# Fitting a minibinder to ribosomal protein bS6

A tyrosine on a loop of bS6, a protein of the small ribosomal subunit, marks the site addressed here. Beside it, this Chloroflexota target presents strands that mix aliphatic side chains and a tryptophan with charged residues. All structures and binding effects described below were inferred by computation, not observed.

Target sequence: MHSKPGGQCGGQFSLERTLSATGGDLAISLRDYELVVILNPEIGDDLVGESLDRLQQTIATRGGEVVESNPWGRRRLAYPISRHLEGNYVVSQIKLDPGQVPGLESSLRISEDVIRHLIIRTDQ

Starting minibinder, 67 residues: NKKIRKIKAFIEILEEYPKGNPRVQMVLGYVDEYMDEEDRKEFQNSKDPHKTALRLFKRLLKELESQ

Here is the predicted structure of the unmutated complex.
Amino acid sequence: MHSKPGGQCGGQFSLERTLSATGGDLAISLRDYELVVILNPEIGDDLVGESLDRLQQTIATRGGEVVESNPWGRRRLAYPISRHLEGNYVVSQIKLDPGQVPGLESSLRISEDVIRHLIIRTDQ
Amino acid sequence: NKKIRKIKAFIEILEEYPKGNPRVQMVLGYVDEYMDEEDRKEFQNSKDPHKTALRLFKRLLKELESQ
Repeated sequence: MHSKPGGQCGGQFSLERTLSATGGDLAISLRDYELVVILNPEIGDDLVGESLDRLQQTIATRGGEVVESNPWGRRRLAYPISRHLEGNYVVSQIKLDPGQVPGLESSLRISEDVIRHLIIRTDQ
Repeated sequence: NKKIRKIKAFIEILEEYPKGNPRVQMVLGYVDEYMDEEDRKEFQNSKDPHKTALRLFKRLLKELESQ
């Protein structure tokens, strides 16, 4: 003679509550930012595309998106950076969760390609 | 609008941080994009780029807000 438990229904509700809580947090706050970087001027113009691809990948890893990148070109620096009297400016429009901005800034600080950066929130 | 918002951010950075600070340096790079040829020459010849940029952005902001 067997006695099978017929009422095993508790586990299903836990799944639904978990999914609901998770979904809202991920989608809350992509905001618009302008990211300006100065690339190391020793990087040849033919290699800038690779540097921008790495930047895009770093942003994408953090759930963001590079909407547009606009090279400004090589410009004289108002204050030298180390020994560099010029820098190669690229200005990008990006979307990113504000909670990810500190992490992006940390990644840019340790990048070999980027000698300076600034992130400005631009959405209305 | 976005332009006014960015100029206000530039001014805040220039007021908050001293010359030589990385954020100030980045804001100084925007002068060529916002200023006319005469103001760019004044900035390029300035012995204090930080102070000059701050004055120029404040003047531009006043012009834009009075339109």

In the starting model, binder helix 2 lay against the strands and reached the loop carrying target Y79, while helix 1 met target E34, L118, I120 and T122. Each mutant was made from, and compared with, the best design so far, called the parent.

## Mutant 1: R23M, Y30L, H50P

In binder helix 2, R23 grazed target E105 and L118, and Y30 hydrogen-bonded to target E34 while resting against V36 and W72. Binder H50, in helix 4, made a backbone hydrogen bond to target Y79.

With R23M, Y30L and H50P, predicted affinity fell below that of the parent, which was kept. No reliable pose emerged. Leucine lacks the tyrosine hydroxyl and proline the backbone amide hydrogen, so lost hydrogen bonds were plausible causes, though no single substitution could be blamed.

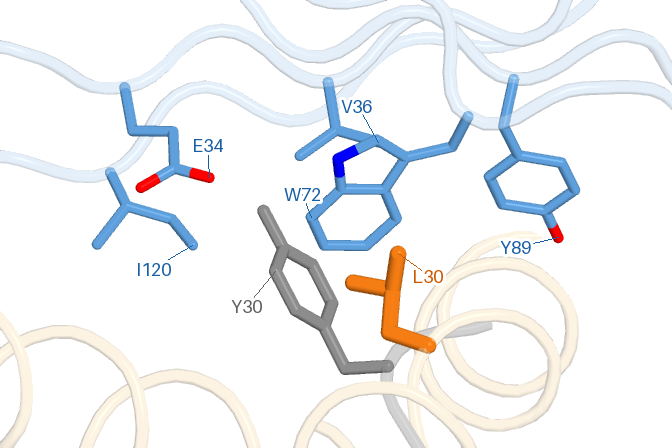
Y30L near target E34, V36 and W72, with the old side chain gray, the new one orange and target residues blue. Dashes in these pictures mark polar contacts in a single prediction; the description keeps to bonds found in a majority of the models.

## Mutant 2: Y30H

Y30H alone put a smaller, more polar ring where the binder's tyrosine had met target E34, V36 and W72.

According to the model, binding dropped sharply, and the starting design remained the parent. The mutant could not be placed with confidence. Histidine was probably too short to reach target E34 and less suited to the nonpolar surface beside it.

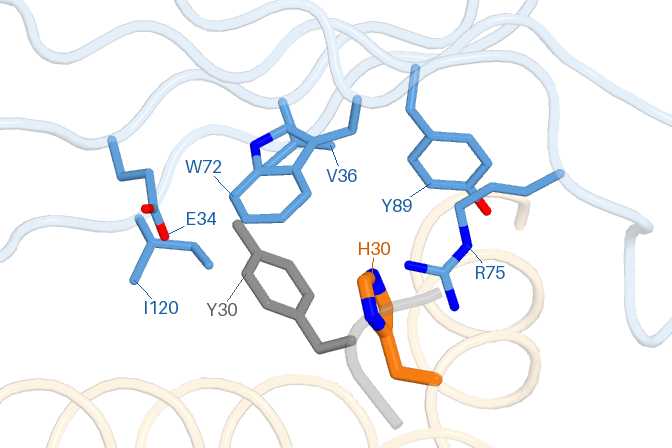
Y30H among target E34, V36, W72 and Y89.

## Mutant 3: K2E

K2E reversed a charge at the start of binder helix 1, where the lysine only brushed target T122.

The predicted effect on binding was a large loss, and the substitution was dropped. There was no dependable pose, and so faint an original contact did not explain the result. Repulsion from acidic target residues such as D32 was one possibility.

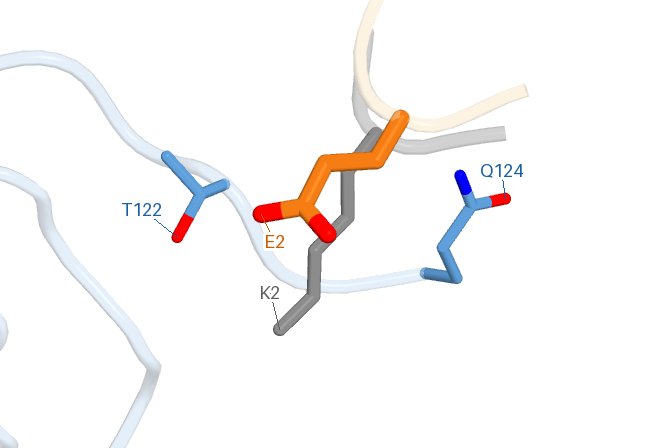
K2E laid onto the parent's pose, beside target T122 and Q124.

## Mutant 4: R5I, K19P, P22G

Binder R5, in helix 1, skimmed target T122 and D123. In the following loop K19 leaned on target Y79, and P22 in helix 2 sat against target R116.

Predicted affinity improved with R5I, K19P and P22G, and this mutant became the parent. I5 settled against target T122, P19 kept the contact with target Y79, and G22 hardly reached target R116. Binder K2 also gained a salt bridge to target D32. Better seating of helix 1 or a reshaped turn into helix 2 may have helped, but the contributions were not separable.

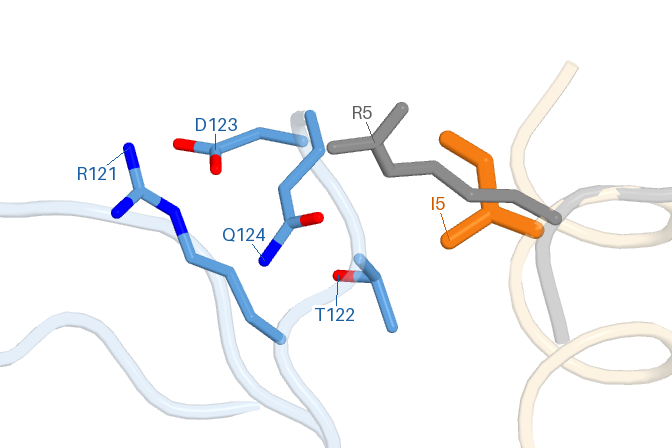
R5I beside target R121, T122, D123 and Q124.

## Mutant 5: A9F, G22A, Y30V

Binder A9 in helix 1 and G22 in helix 2 made only glancing contact with target I120 and R116, respectively. Y30 still engaged target E34, V36 and W72.

The model indicated weaker binding for A9F, G22A and Y30V, so the parent stayed. F9 covered target L118 and I120, and A22 met target R116, but V30 retained only target W72. Binder K2, P19 and Q25 lost their contacts with target D32, Y79 and L77, respectively. The added nonpolar contact apparently could not offset these losses.

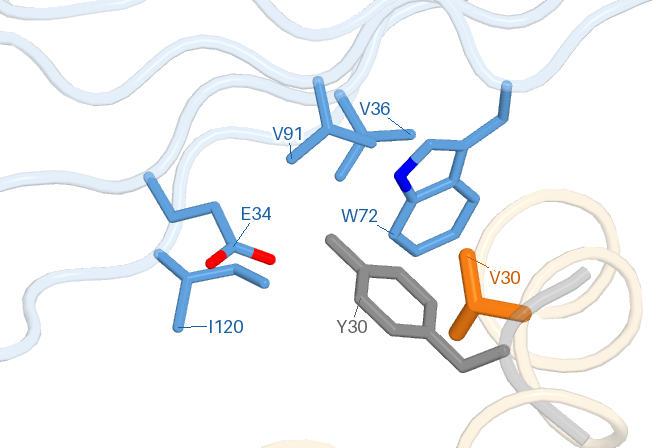
Y30V with target E34, V36, W72, V91 and I120.

## Mutant 6: G29A

G29A added a methyl group to binder helix 2, where the glycine made a backbone hydrogen bond to target R75.

Computed binding was comparable to the parent's, and glycine was kept. A29 touched target Y89 in place of that bond, and binder D32 picked up a salt bridge to target R75. There seemed to be room for a methyl, but little net benefit.

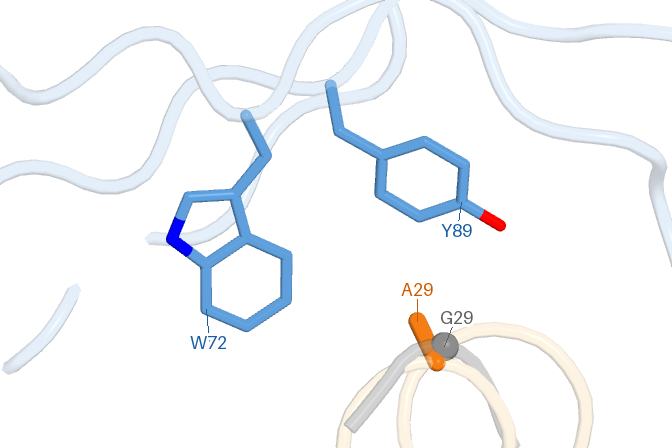
G29A near target W72 and Y89.

## Mutant 7: K6A, P19M, Q25S

Binder K6, in helix 1, formed a salt bridge with target E34 and lay along T122, while loop residue P19 rested on target Y79. Q25, in helix 2, contacted target L77, Y79 and I81 and hydrogen-bonded to the Y79 backbone.

Expected affinity was greatly diminished by K6A, P19M and Q25S, and none was carried forward. The model found no convincing pose. Alanine cannot form the salt bridge and serine has less reach than glutamine, so separate parts of the interface may have weakened together.

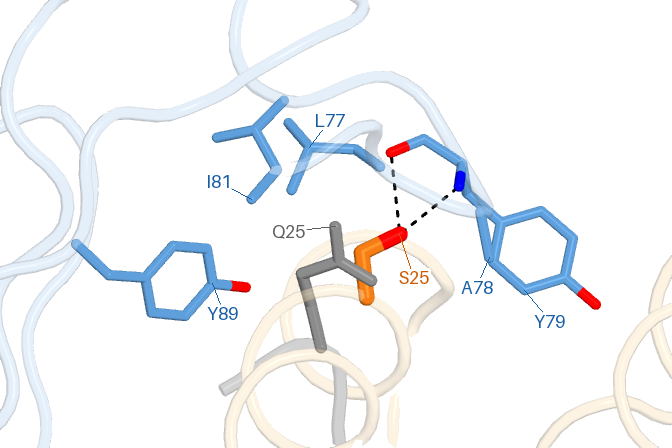
Q25S beside target L77, A78, Y79 and I81.

## Mutant 8: K41E

K41E reversed a charge in binder helix 3, at a position with no persistent target contact.

According to the model, binding increased, and this mutant became the parent. E41 made no lasting contact either, so the contacts did not explain the gain. A longer-range electrostatic effect or a change in the binder's own stability was conceivable.

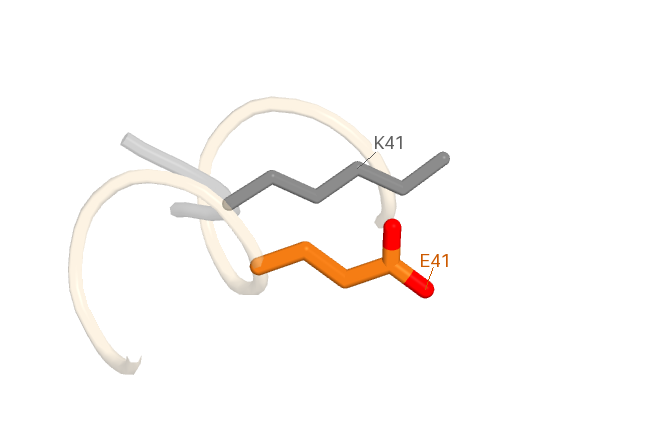
K41E, with no target residue close enough to be drawn.

## Mutant 9: D32E

D32E lengthened an acidic side chain in binder helix 2 that was paired with target R75.

The predicted effect on binding was negligible, and aspartate stayed. E32 made the same salt bridge, suggesting that the flexible arginine could accommodate a carboxylate at either length.

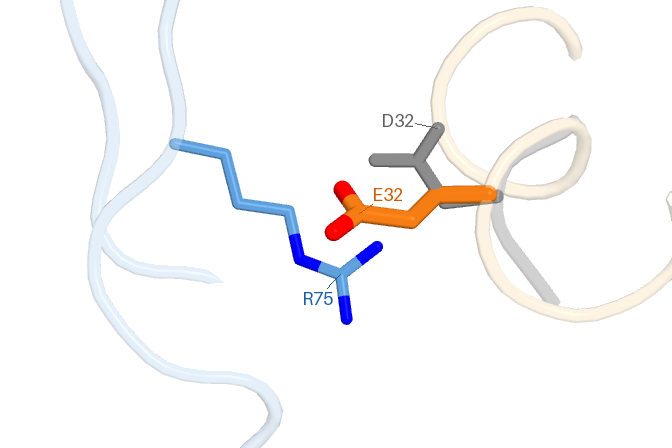
Binder D32E beside target R75.

## Mutant 10: K2S, N21H, L28K

Binder K2 paired with target D32 and touched T122. Loop residue N21 had no consistent partner, and L28 in helix 2 lay against target A78 and Y79.

With K2S, N21H and L28K, predicted affinity fell far below the parent's, and the mutant was set aside. The pose shifted, and S2 held no stable contact. H21 met target Y79 through packing and a backbone hydrogen bond, while K28 bonded to the backbone of target R76 and lay along L77 and A78. Binder V24 gained contact with target A78 and Y79, and I13 with target I120. However, I5 left target Q124, and K6 no longer rested on target E34 and T122. The new contacts probably failed to compensate for loosening the start of helix 1.

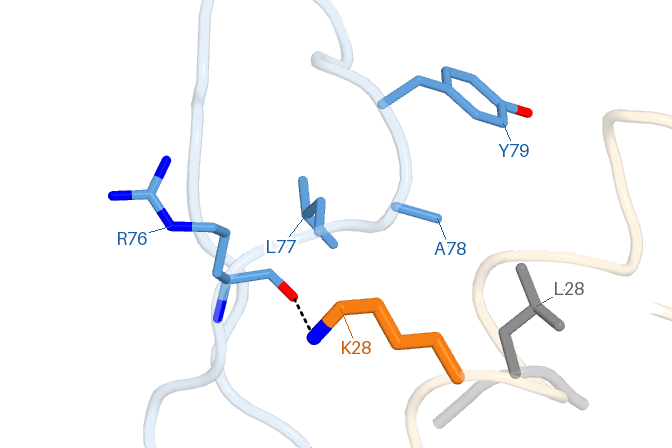
L28K beside target R76, L77, A78 and Y79.

## Mutant 11: K2P, R23H, E33D

In the parent, K2 bridged to target D32, R23 had no regular contact, and E33 in helix 2 lay against target W72 and R75, forming a salt bridge with the latter.

The model predicted much weaker binding for K2P, R23H and E33D, leaving the parent in place. P2 only grazed target T122, H23 met target L118, and D33 kept the target W72 contact and R75 salt bridge but lost its packing along that arginine. Losing the positive charge at binder position 2 was a likely contributor, consistent with K2E and K2S, although it was not isolated here.

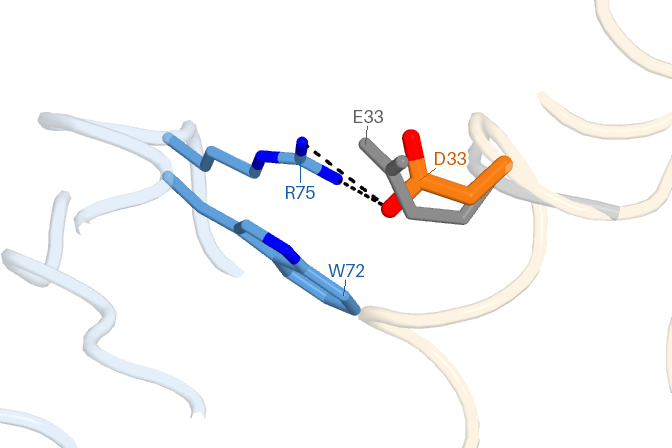
E33D beside target W72 and R75.

## Mutant 12: M26I

M26I placed a branched side chain in binder helix 2, where methionine had covered target V36, V37, I38, R116, H117 and L118.

Modelled binding was about the same, so methionine was retained. I26 contacted the same patch except for target V37, and binder Q25 gained a backbone hydrogen bond to target Y89. This largely nonpolar surface appeared to accept either hydrophobic shape.

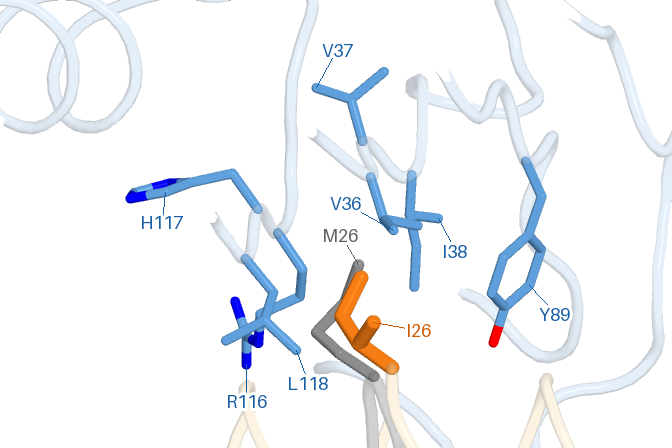
M26I among target V36, I38, Y89, R116 and L118.

## Mutant 13: D32Q, E33R, P49F

Binder D32 and E33 both formed salt bridges with target R75, and E33 also touched target W72. In helix 4, P49 sat against target A78 and Y79.

Predicted affinity declined steeply with D32Q, E33R and P49F, and the parent was unchanged. No trustworthy pose was obtained. Removing both acids and setting an arginine opposite target R75 probably turned attraction into repulsion, though the bulky phenylalanine could also have interfered.

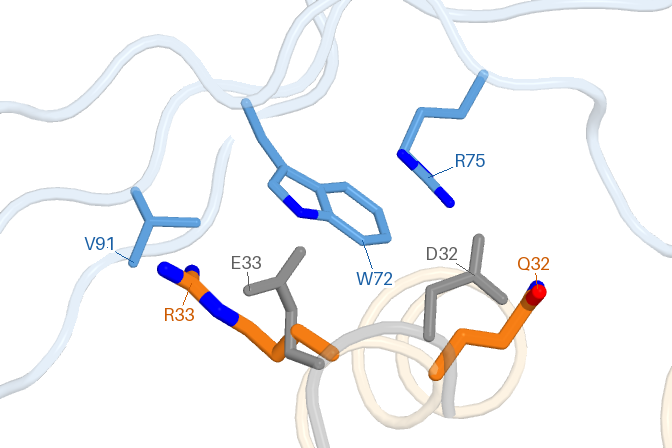
Binder E33R and D32Q near target W72, R75 and V91.

## Mutant 14: M26R

M26R introduced a charge where the binder's methionine covered the patch around target V36, I38 and L118.

According to the model, binding decreased greatly, and the substitution was discarded. The binder's placement was uncertain. Unlike isoleucine, arginine would presumably have had to bury a charge against nonpolar side chains, close to the like charge of target R116.

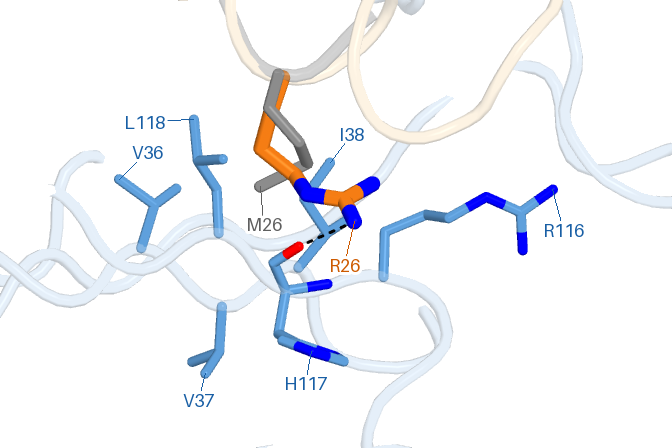
M26R among target V36, I38, R116 and L118.

## Mutant 15: K6T, G20A, N21R

Binder K6 paired with target E34 and contacted T122. In the binder's loop, G20 brushed target Y79 and N21 had no settled partner.

The computed effect of K6T, G20A and N21R was a large reduction in binding, so the parent stood. No clear pose was found. As in mutant 7, losing the lysine's salt bridge was a reasonable suspect, but replacing a loop glycine might also have strained the backbone.

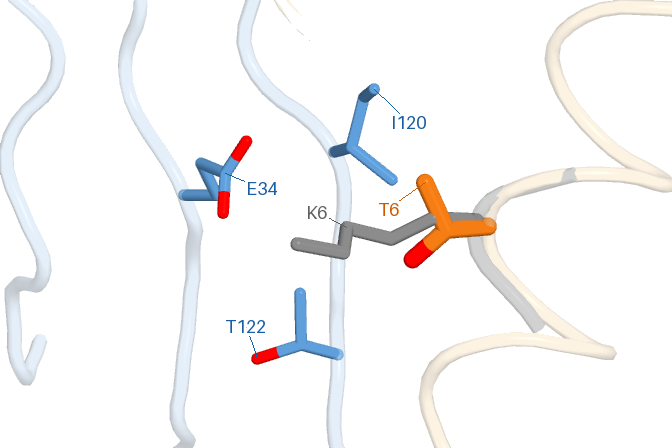
K6T laid onto the parent's pose, near target E34, I120 and T122.

## Mutant 16: K2R, Q25D, M26I

Binder K2 engaged target D32 and T122, and M26 covered the nonpolar patch on the strands. Q25 lay against target L77 and Y79 and hydrogen-bonded to the backbone of A78 and Y79.

Predicted affinity improved greatly with K2R, Q25D and M26I, and all were carried forward. R2 preserved the lysine's contacts and I26 the methionine's. D25 formed a salt bridge with target R116, rested against I81 and R116, and made a backbone hydrogen bond to Y89. Binder F43 and H50 gained packing against target A78 and Y79, respectively, while Y30 lost its packing on target E34 but kept the hydrogen bond. Since M26I alone had changed little, the new salt bridge was an attractive explanation, although K2R or the combination may have mattered.

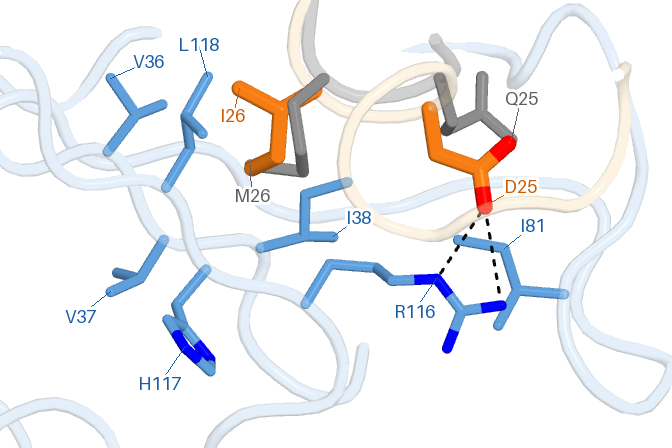
M26I and Q25D with target V36, I38, I81, R116 and L118.

## The final design

Mutant 16 was the best design overall, with a confidently modelled interface and much stronger predicted binding than the start. It carried K2R, R5I, K19P, P22G, Q25D, M26I and K41E.

Final sequence: NRKIIKIKAFIEILEEYPPGNGRVDIVLGYVDEYMDEEDREEFQNSKDPHKTALRLFKRLLKELESQ

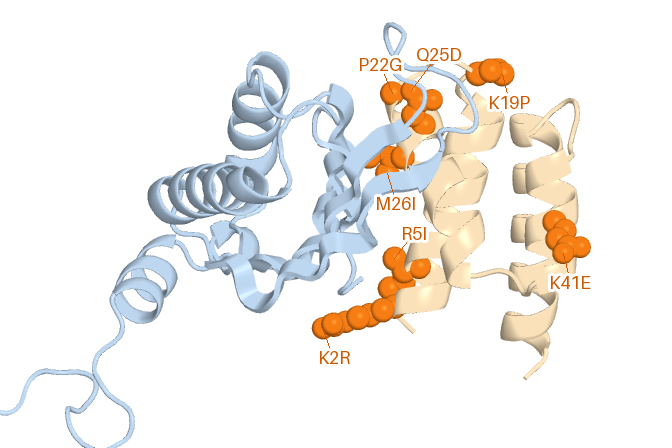
The final complex, with the target pale blue, the binder pale orange and side chains that differ from the start as orange spheres.

## What this target wants from a binder

The predictions favored a hydrophobic center flanked by matched charges, carried mainly by binder helix 2. Position 26 suited methionine or isoleucine against target V36, I38 and L118. Position 30 did best as tyrosine, which combined contact with target V36 and W72 with a hydrogen bond to E34. Binder P19, L28, F43, P49 and H50 gathered around the target's A78 and Y79, although none was tested alone.

Around that center, the favored designs placed lysine or arginine at binder position 2 opposite target D32, and lysine at 6 opposite target E34, with isoleucine at 5 against target T122. They set aspartate at 25 against target R116 and acids at 32 and 33 near target R75. Much of this evidence came from combined substitutions.

The predictions argued against a positive charge at binder position 26, smaller replacements for Y30, and combinations that removed the basic residues at 2 or 6 or the acids facing target R75.